# Nanobody mutations at a transposase interface

The target is a transposase.

Target sequence: MSKRHILKEVNAKSMCGMEIVVEQIFENIFEKNLASSEIQQNWLPLSKIVISDKVINLDQDNSFAHPRTGKVFKVLNS

Starting nanobody (VHH), numbered sequentially along the chain: DVQLQASGGGSVQAGGSLRLSCVASQNIFVFDMMGWYRQVPGSQRERVALIISGLMLIAGSVEGRFTISRDNAKNSIYLQMNNLKPEDSAVYYCRAKRFGDYWGQGTQVTVSS

Folding the sequences together gives this model.
Amino acid sequence: MSKRHILKEVNAKSMCGMEIVVEQIFENIFEKNLASSEIQQNWLPLSKIVISDKVINLDQDNSFAHPRTGKVFKVLNS
Amino acid sequence: DVQLQASGGGSVQAGGSLRLSCVASQNIFVFDMMGWYRQVPGSQRERVALIISGLMLIAGSVEGRFTISRDNAKNSIYLQMNNLKPEDSAVYYCRAKRFGDYWGQGTQVTVSS
């Protein structure tokens, strides 16, 4: 099966406390449940977000520089 | 200048399917992004599907029901909408962006229960 991707809205916060909403790319993964032999579908967050017409890579700490302003935000885990 | 024409809307009953088409006036492989958006009166436009950086992305709210595709030979992108629900009723717009930001005129989708 080819991998599928979705966009989900997530919050990001700057050092000064400004919060914005961005869209993060999630990848569909299929995991076999050994106990039931069923294949389970999960969504794995990739280290990539979309702002306007650009795909932005997240750093190791889930941070990015906003492409228009250069301001640094960190994607918040829910 | 780039022109986009969206078509394929119409009225269907819940559970039905529609396929939207968006034809561009030039080759579509040059755009940095193309996508489908929808809007109900009084609300902001909502992105439902996106082609960007070689990825085909679907909004989580319509995952499993909508798919996006393109046909470079016909300068077109498509939105296949299955298992339609009344809440999918909206005007659907296609968008393409490179240096400029281009929008189609929209096509109405109405889903009745």

Nothing here is measured at the bench: the structures and all effects on binding are computed predictions.

## Binder positions 97 and 55

The first variant carries K97L in the binder's CDR3, where Lys97 rests against target Asp53. The mutation is predicted to be harmful, so the starting design remains the incumbent, the best design so far. Leu97 only grazes Asp53, although binder Tyr37 gains a hydrogen bond to that aspartate and binder Arg47 and Arg95 gain salt bridges. Losing a positive charge beside the carboxylate may outweigh these gains.

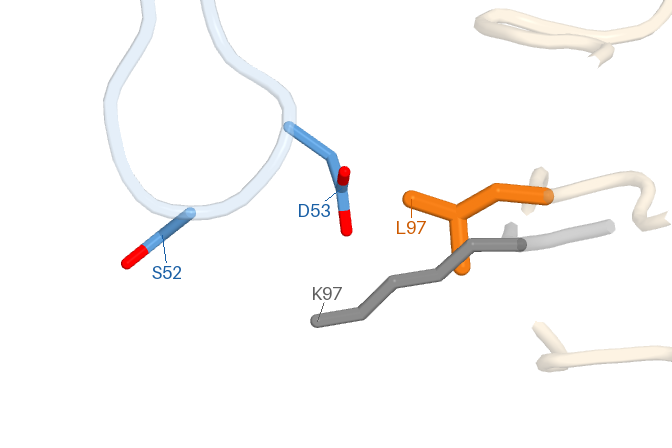
K97L beside target Ser52 and Asp53, with the old side chain in gray, the new one in orange and target residues in blue. In every panel, a dashed line is a polar contact in that particular model; only those that persist from model to model count as bonds in the text.

L55W enlarges a CDR2 leucine that only brushes target His5 and Ile25. Predicted affinity increases, and this variant becomes the incumbent. Trp55 lies against target His5, Ile25, Leu46 and Lys48, while the backbone hydrogen bond from binder Gly60 to target Leu7 is lost. The broad indole probably covers a largely nonpolar surface that leucine can scarcely reach.

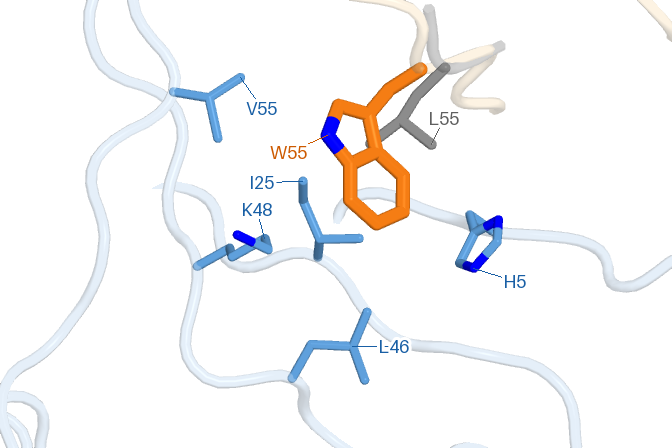
L55W with target His5, Ile25, Leu46, Lys48 and Val55.

In the new incumbent, binder Lys97 hydrogen-bonds to target Ser52 and touches Asp53. With K97R, the variant scores about level, and lysine is retained. Arg97 exchanges those contacts for a salt bridge to Asp53, apparently an even trade between two positively charged side chains.

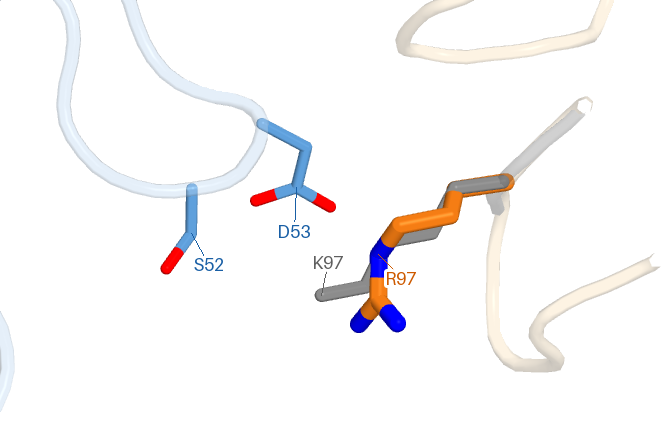
K97R near target Ser52 and Asp53.

## The backbone pairing around binder position 58

I58K/K97R combines the same replacement of Lys97 with a mutation at binder Ile58, whose backbone hydrogen-bonds to the backbone of target His5 and Leu7. The pair comes out behind in the prediction. Lys58 preserves the pairing, and Arg97 again bridges to target Asp53. Since K97R alone is neutral, I58K is the likely cause, though the contacts do not show why.

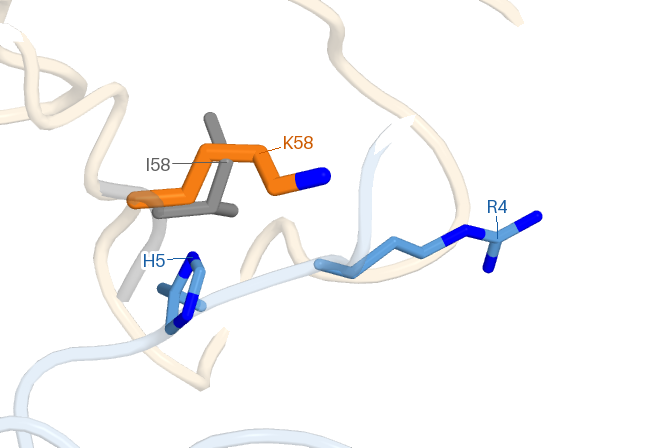
I58K alongside target Arg4 and His5.

D32M/I58L/K97E alters Ile58 and Lys97 together with binder Asp32, which sits against the like-charged target Asp53. This variant scores below the incumbent. Met32 touches Asp53 without repulsion and Leu58 keeps the backbone pairing, but Glu97 loses the bond to target Ser52 and brings another negative charge next to Asp53. That charge reversal is a plausible cause, although it is not tested alone.

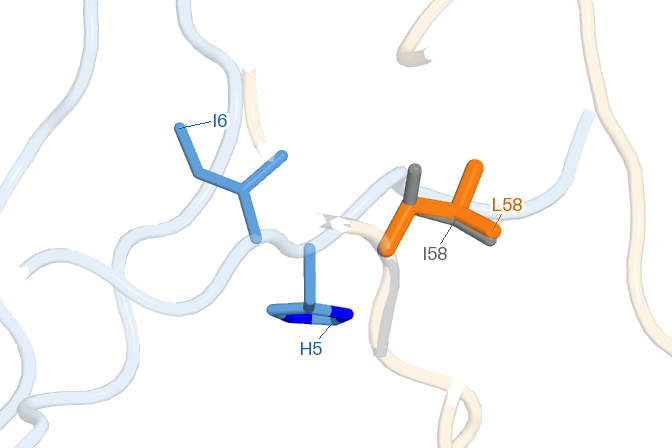
I58L alongside target His5 and Ile6.

L57T/I58F/K97N changes Ile58 and Lys97 again, along with binder Leu57, which nestles against target His5, Leu7 and Ile25. Predicted affinity decreases sharply. The nanobody cannot be placed reliably on the target, so no new contacts can be assigned. A shorter, more polar threonine might weaken the hydrophobic packing, but any of the three mutations could contribute.

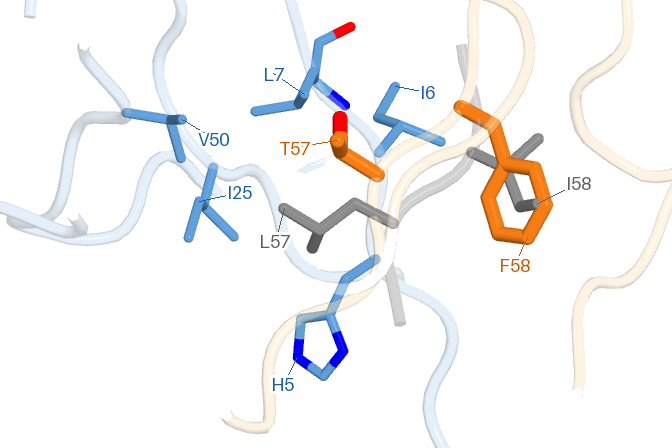
L57T/I58F laid onto the earlier design's pose, with target His5, Ile6, Leu7, Ile25 and Val50.

## CDR2 side chains facing the target's strands

In L50I/I52Q/S53E, the most engaged of the old residues is binder Ile52, which lies against target Asp53, Lys54 and Val55. Binder Leu50 skims target Leu7 and Val50, and binder Ser53 skims target Val55. The variant comes out far behind in the prediction, with no dependable binding geometry. Losing hydrophobic contact at position 52 and adding an acid in the neighbourhood of target Asp53 are both possible reasons.

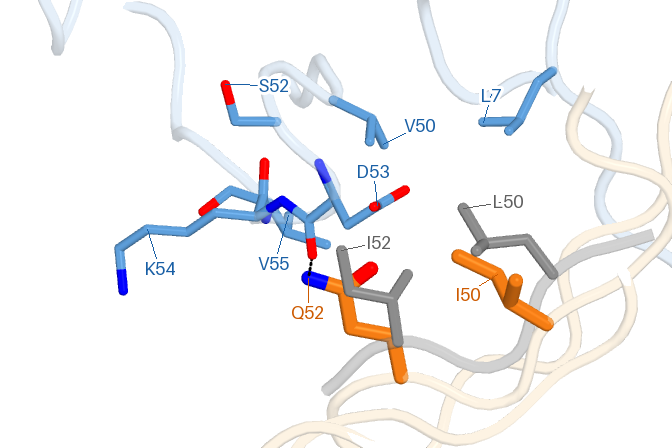
L50I/I52Q with target Leu7, Val50 and Ser52 through Val55.

W55L/L57F/R98K replaces binder Trp55 and Leu57, which share the surface around target His5 and Ile25, and binder Arg98, which just reaches target Asp53. The combination is predicted to be very harmful, and the modelled complex becomes uncertain. Reverting Trp55 presumably gives up its benefit, but the starting design docks with Leu55, so the other mutations probably contribute, perhaps through crowding by Phe57.

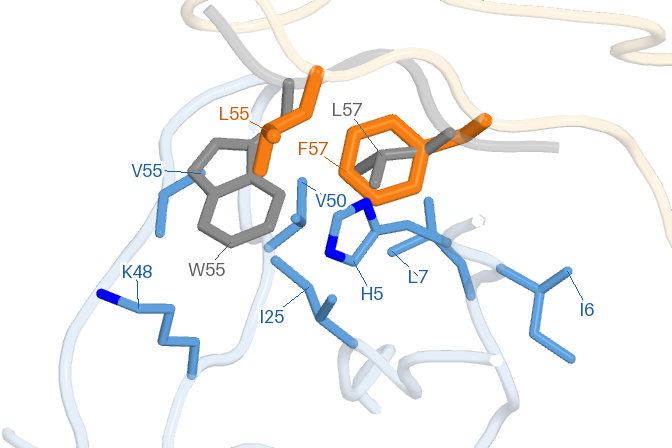
W55L/L57F among target residues including His5, Leu7, Ile25 and Lys48.

I52F alone puts an aromatic ring where binder Ile52 meets target Asp53, Lys54 and Val55. It scores far below the incumbent. No trustworthy placement remains, suggesting that this space cannot accommodate a large, rigid side chain.

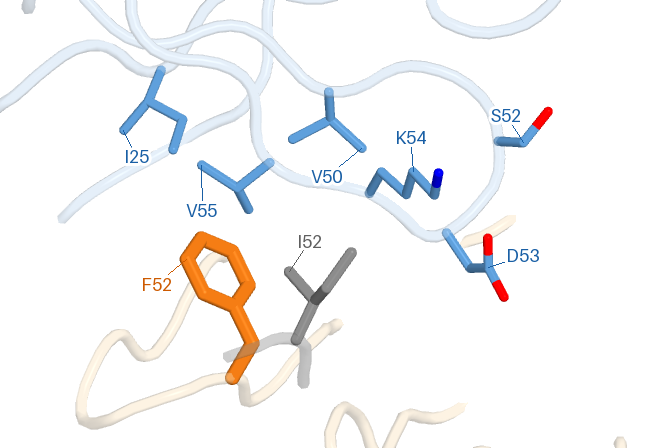
I52F with target Ile25, Val50 and Ser52 through Val55.

## Around the target's Asp53 loop

D32E/M33S/M56F changes binder Asp32 and Met33, both against target Asp53, and binder Met56, in marginal contact with target His5. The set is predicted to be helpful and is carried forward. Ser33 hydrogen-bonds to Asp53, Glu32 has no persistent contact, and Phe56 stays marginal. Binder Arg95 gains a salt bridge to Asp53, while binder Lys97 loses its bond to target Ser52. Less repulsion and better polar partners for Asp53 may explain the gain, but no single mutation can be credited.

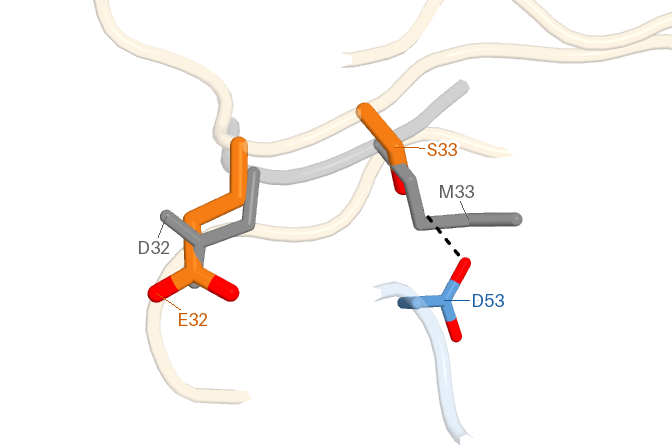
D32E/M33S around target Asp53.

F29L/I52V replaces binder Phe29, which makes no lasting target contact, and shortens binder Ile52 against target Asp53, Lys54 and Val55. The variant comes out ahead in the prediction and takes over as incumbent. Val52 keeps Asp53 and Val55 but releases Lys54, which now forms a salt bridge with binder Glu32. Binder Arg47 also bridges to Asp53, and binder Lys97 bonds to the backbone of target Ser52. The smaller valine may let these polar groups settle together, although an effect of F29L cannot be excluded.

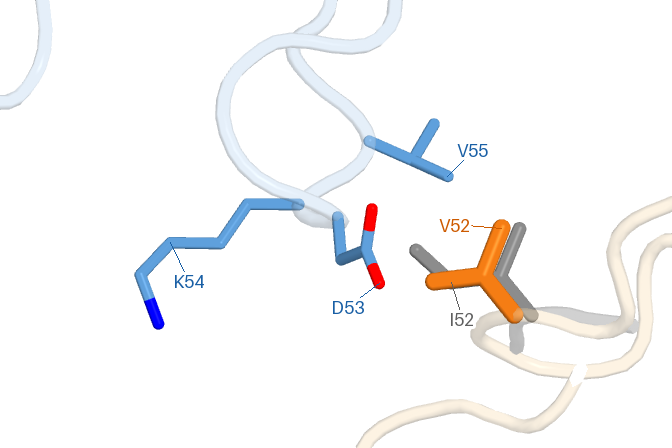
I52V facing target Asp53, Lys54 and Val55.

V52Q introduces a longer, polar side chain where binder Val52 touches target Asp53 and Val55. Predicted affinity decreases, so valine stays. Gln52 contacts target Lys54 and hydrogen-bonds to the Val55 backbone. Binder Tyr37 and Leu50 pick up contacts with Asp53, and binder Trp55 with Val55, but binder Ser33 loses its hold on Asp53 and Lys97 no longer rests against it. The new arrangement seems not to compensate for the one it disrupts.

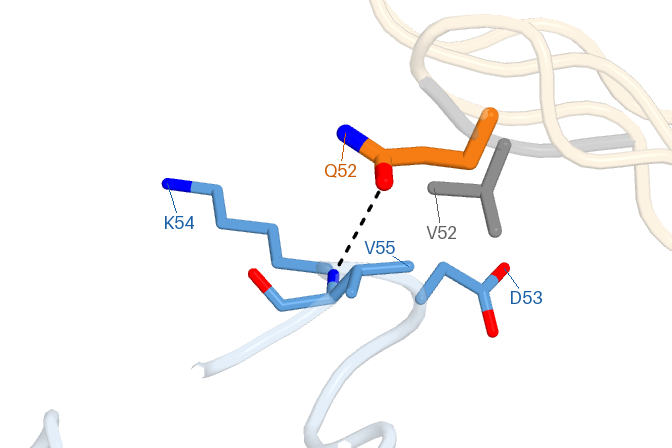
V52Q facing target Asp53, Lys54 and Val55.

S33D/R95H replaces the binder serine that hydrogen-bonds to target Asp53 and an arginine that forms a salt bridge with it. This variant falls far behind in the prediction. Asp33 touches Asp53 without the hydrogen bond, His95 makes no stable contact, and the salt bridge between binder Glu63 and target Arg4 also disappears. Adding an acid while removing a positive charge probably makes the site much less hospitable to the target's carboxylate.

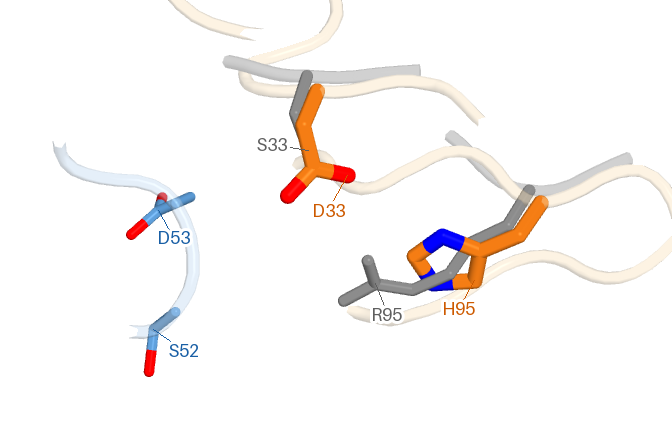
S33D/R95H near target Ser52 and Asp53.

## Binder positions 50 to 57

L50Y enlarges binder Leu50, which lightly touches target Leu7, Val50 and Asp53. The mutation is predicted to be harmful and is not kept. Tyr50 presses against Leu7, and binder Trp55 reaches target Val55. Binder Lys97 trades its bond to the target Ser52 backbone for a salt bridge with Asp53, while binder Arg47 loses its own bridge to that residue. The ring may gain packing at the expense of the neighbouring polar network.

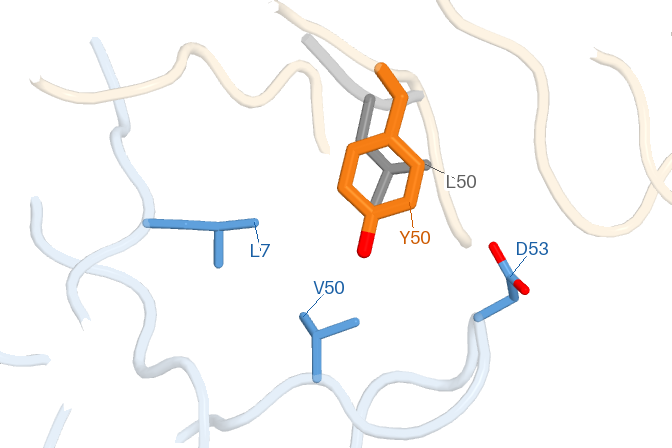
L50Y with target Leu7, Val50 and Asp53.

V52H/W55Y/L57W alters binder Val52, on target Asp53 and Val55, together with binder Trp55 and Leu57, on the patch around target His5 and Ile25. Predicted affinity decreases steeply, and the docking is too uncertain to interpret. Larger rings at positions 52 and 57 may overfill the interface, consistent with I52F, while Tyr55 offers less surface than tryptophan.

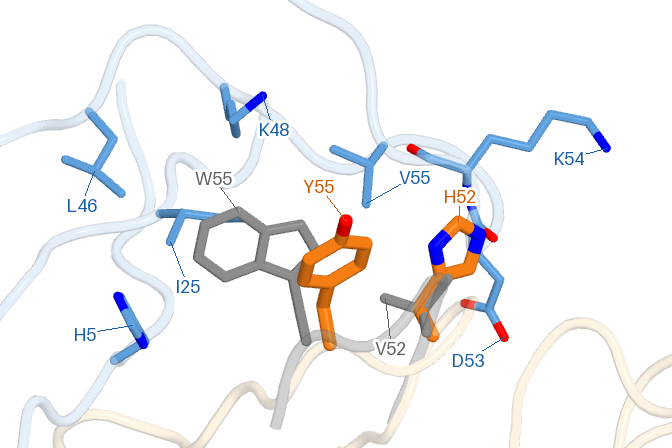
V52H/W55Y superimposed on the earlier design's pose, with target His5, Ile25, Leu46, Lys48 and Asp53 through Val55.

L50I/V52A/L57K changes the loosely engaged binder Leu50, trims Val52 where it meets target Asp53 and Val55, and replaces Leu57 against target His5, Leu7 and Ile25. The variant scores far below the incumbent and yields no credible bound arrangement. Burying a lysine among nonpolar residues could be costly, and alanine may leave a gap, but these effects cannot be separated.

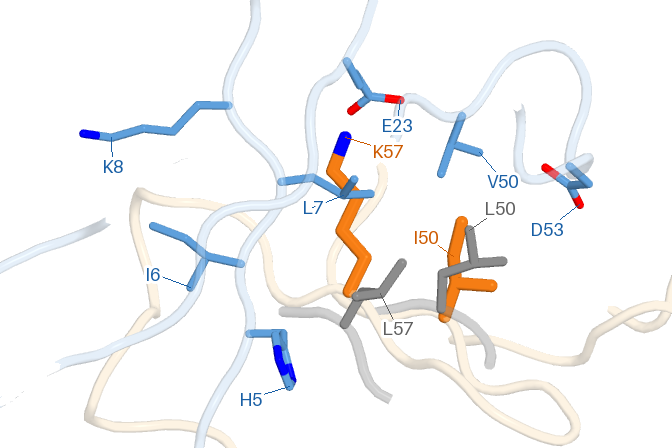
L50I/L57K superimposed on the earlier design's pose, with target residues including His5, Leu7, Glu23, Val50 and Asp53.

## The interface as a whole

The best design carries F29L/D32E/M33S/I52V/L55W/M56F. It scores far above the starting nanobody, and its interface is predicted with confidence.

Final sequence: DVQLQASGGGSVQAGGSLRLSCVASQNILVFESMGWYRQVPGSQRERVALIVSGWFLIAGSVEGRFTISRDNAKNSIYLQMNNLKPEDSAVYYCRAKRFGDYWGQGTQVTVSS

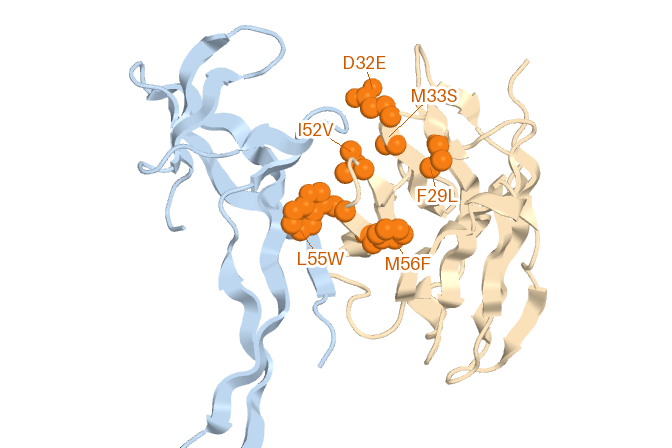
The final complex, with the target in pale blue, the binder in pale orange and side chains that differ from the start as orange spheres.

Against this target's strands, the predictions favor well-fitted hydrophobic side chains in CDR2. Binder Trp55, covering target His5, Ile25, Leu46 and Lys48, is the only gain isolated by a single mutation. Leu57 packs alongside it, and Ile58 pairs through its backbone with target His5 and Leu7; every variant replacing either falls behind, though always with other mutations present. Position 52 appears to suit a compact aliphatic residue, valine or isoleucine. In the binder's framework, Arg47 bridges to target Glu23, and Glu63 bridges to target Arg4 while touching Ile6 and Trp43, although neither is tested by mutation.

Around target Asp53, the predictions favor hydrogen-bond donors and positive charge: binder Ser33, Arg47, Arg95 and lysine or arginine at 97, with binder Glu32 pairing with target Lys54. They disfavor phenylalanine or glutamine at 52, tyrosine at 50 and leucine at 97, and probably also lysine at 58 and acids at 33 or 97. Extra contacts are not expected to help when they come at the cost of the polar network around Asp53.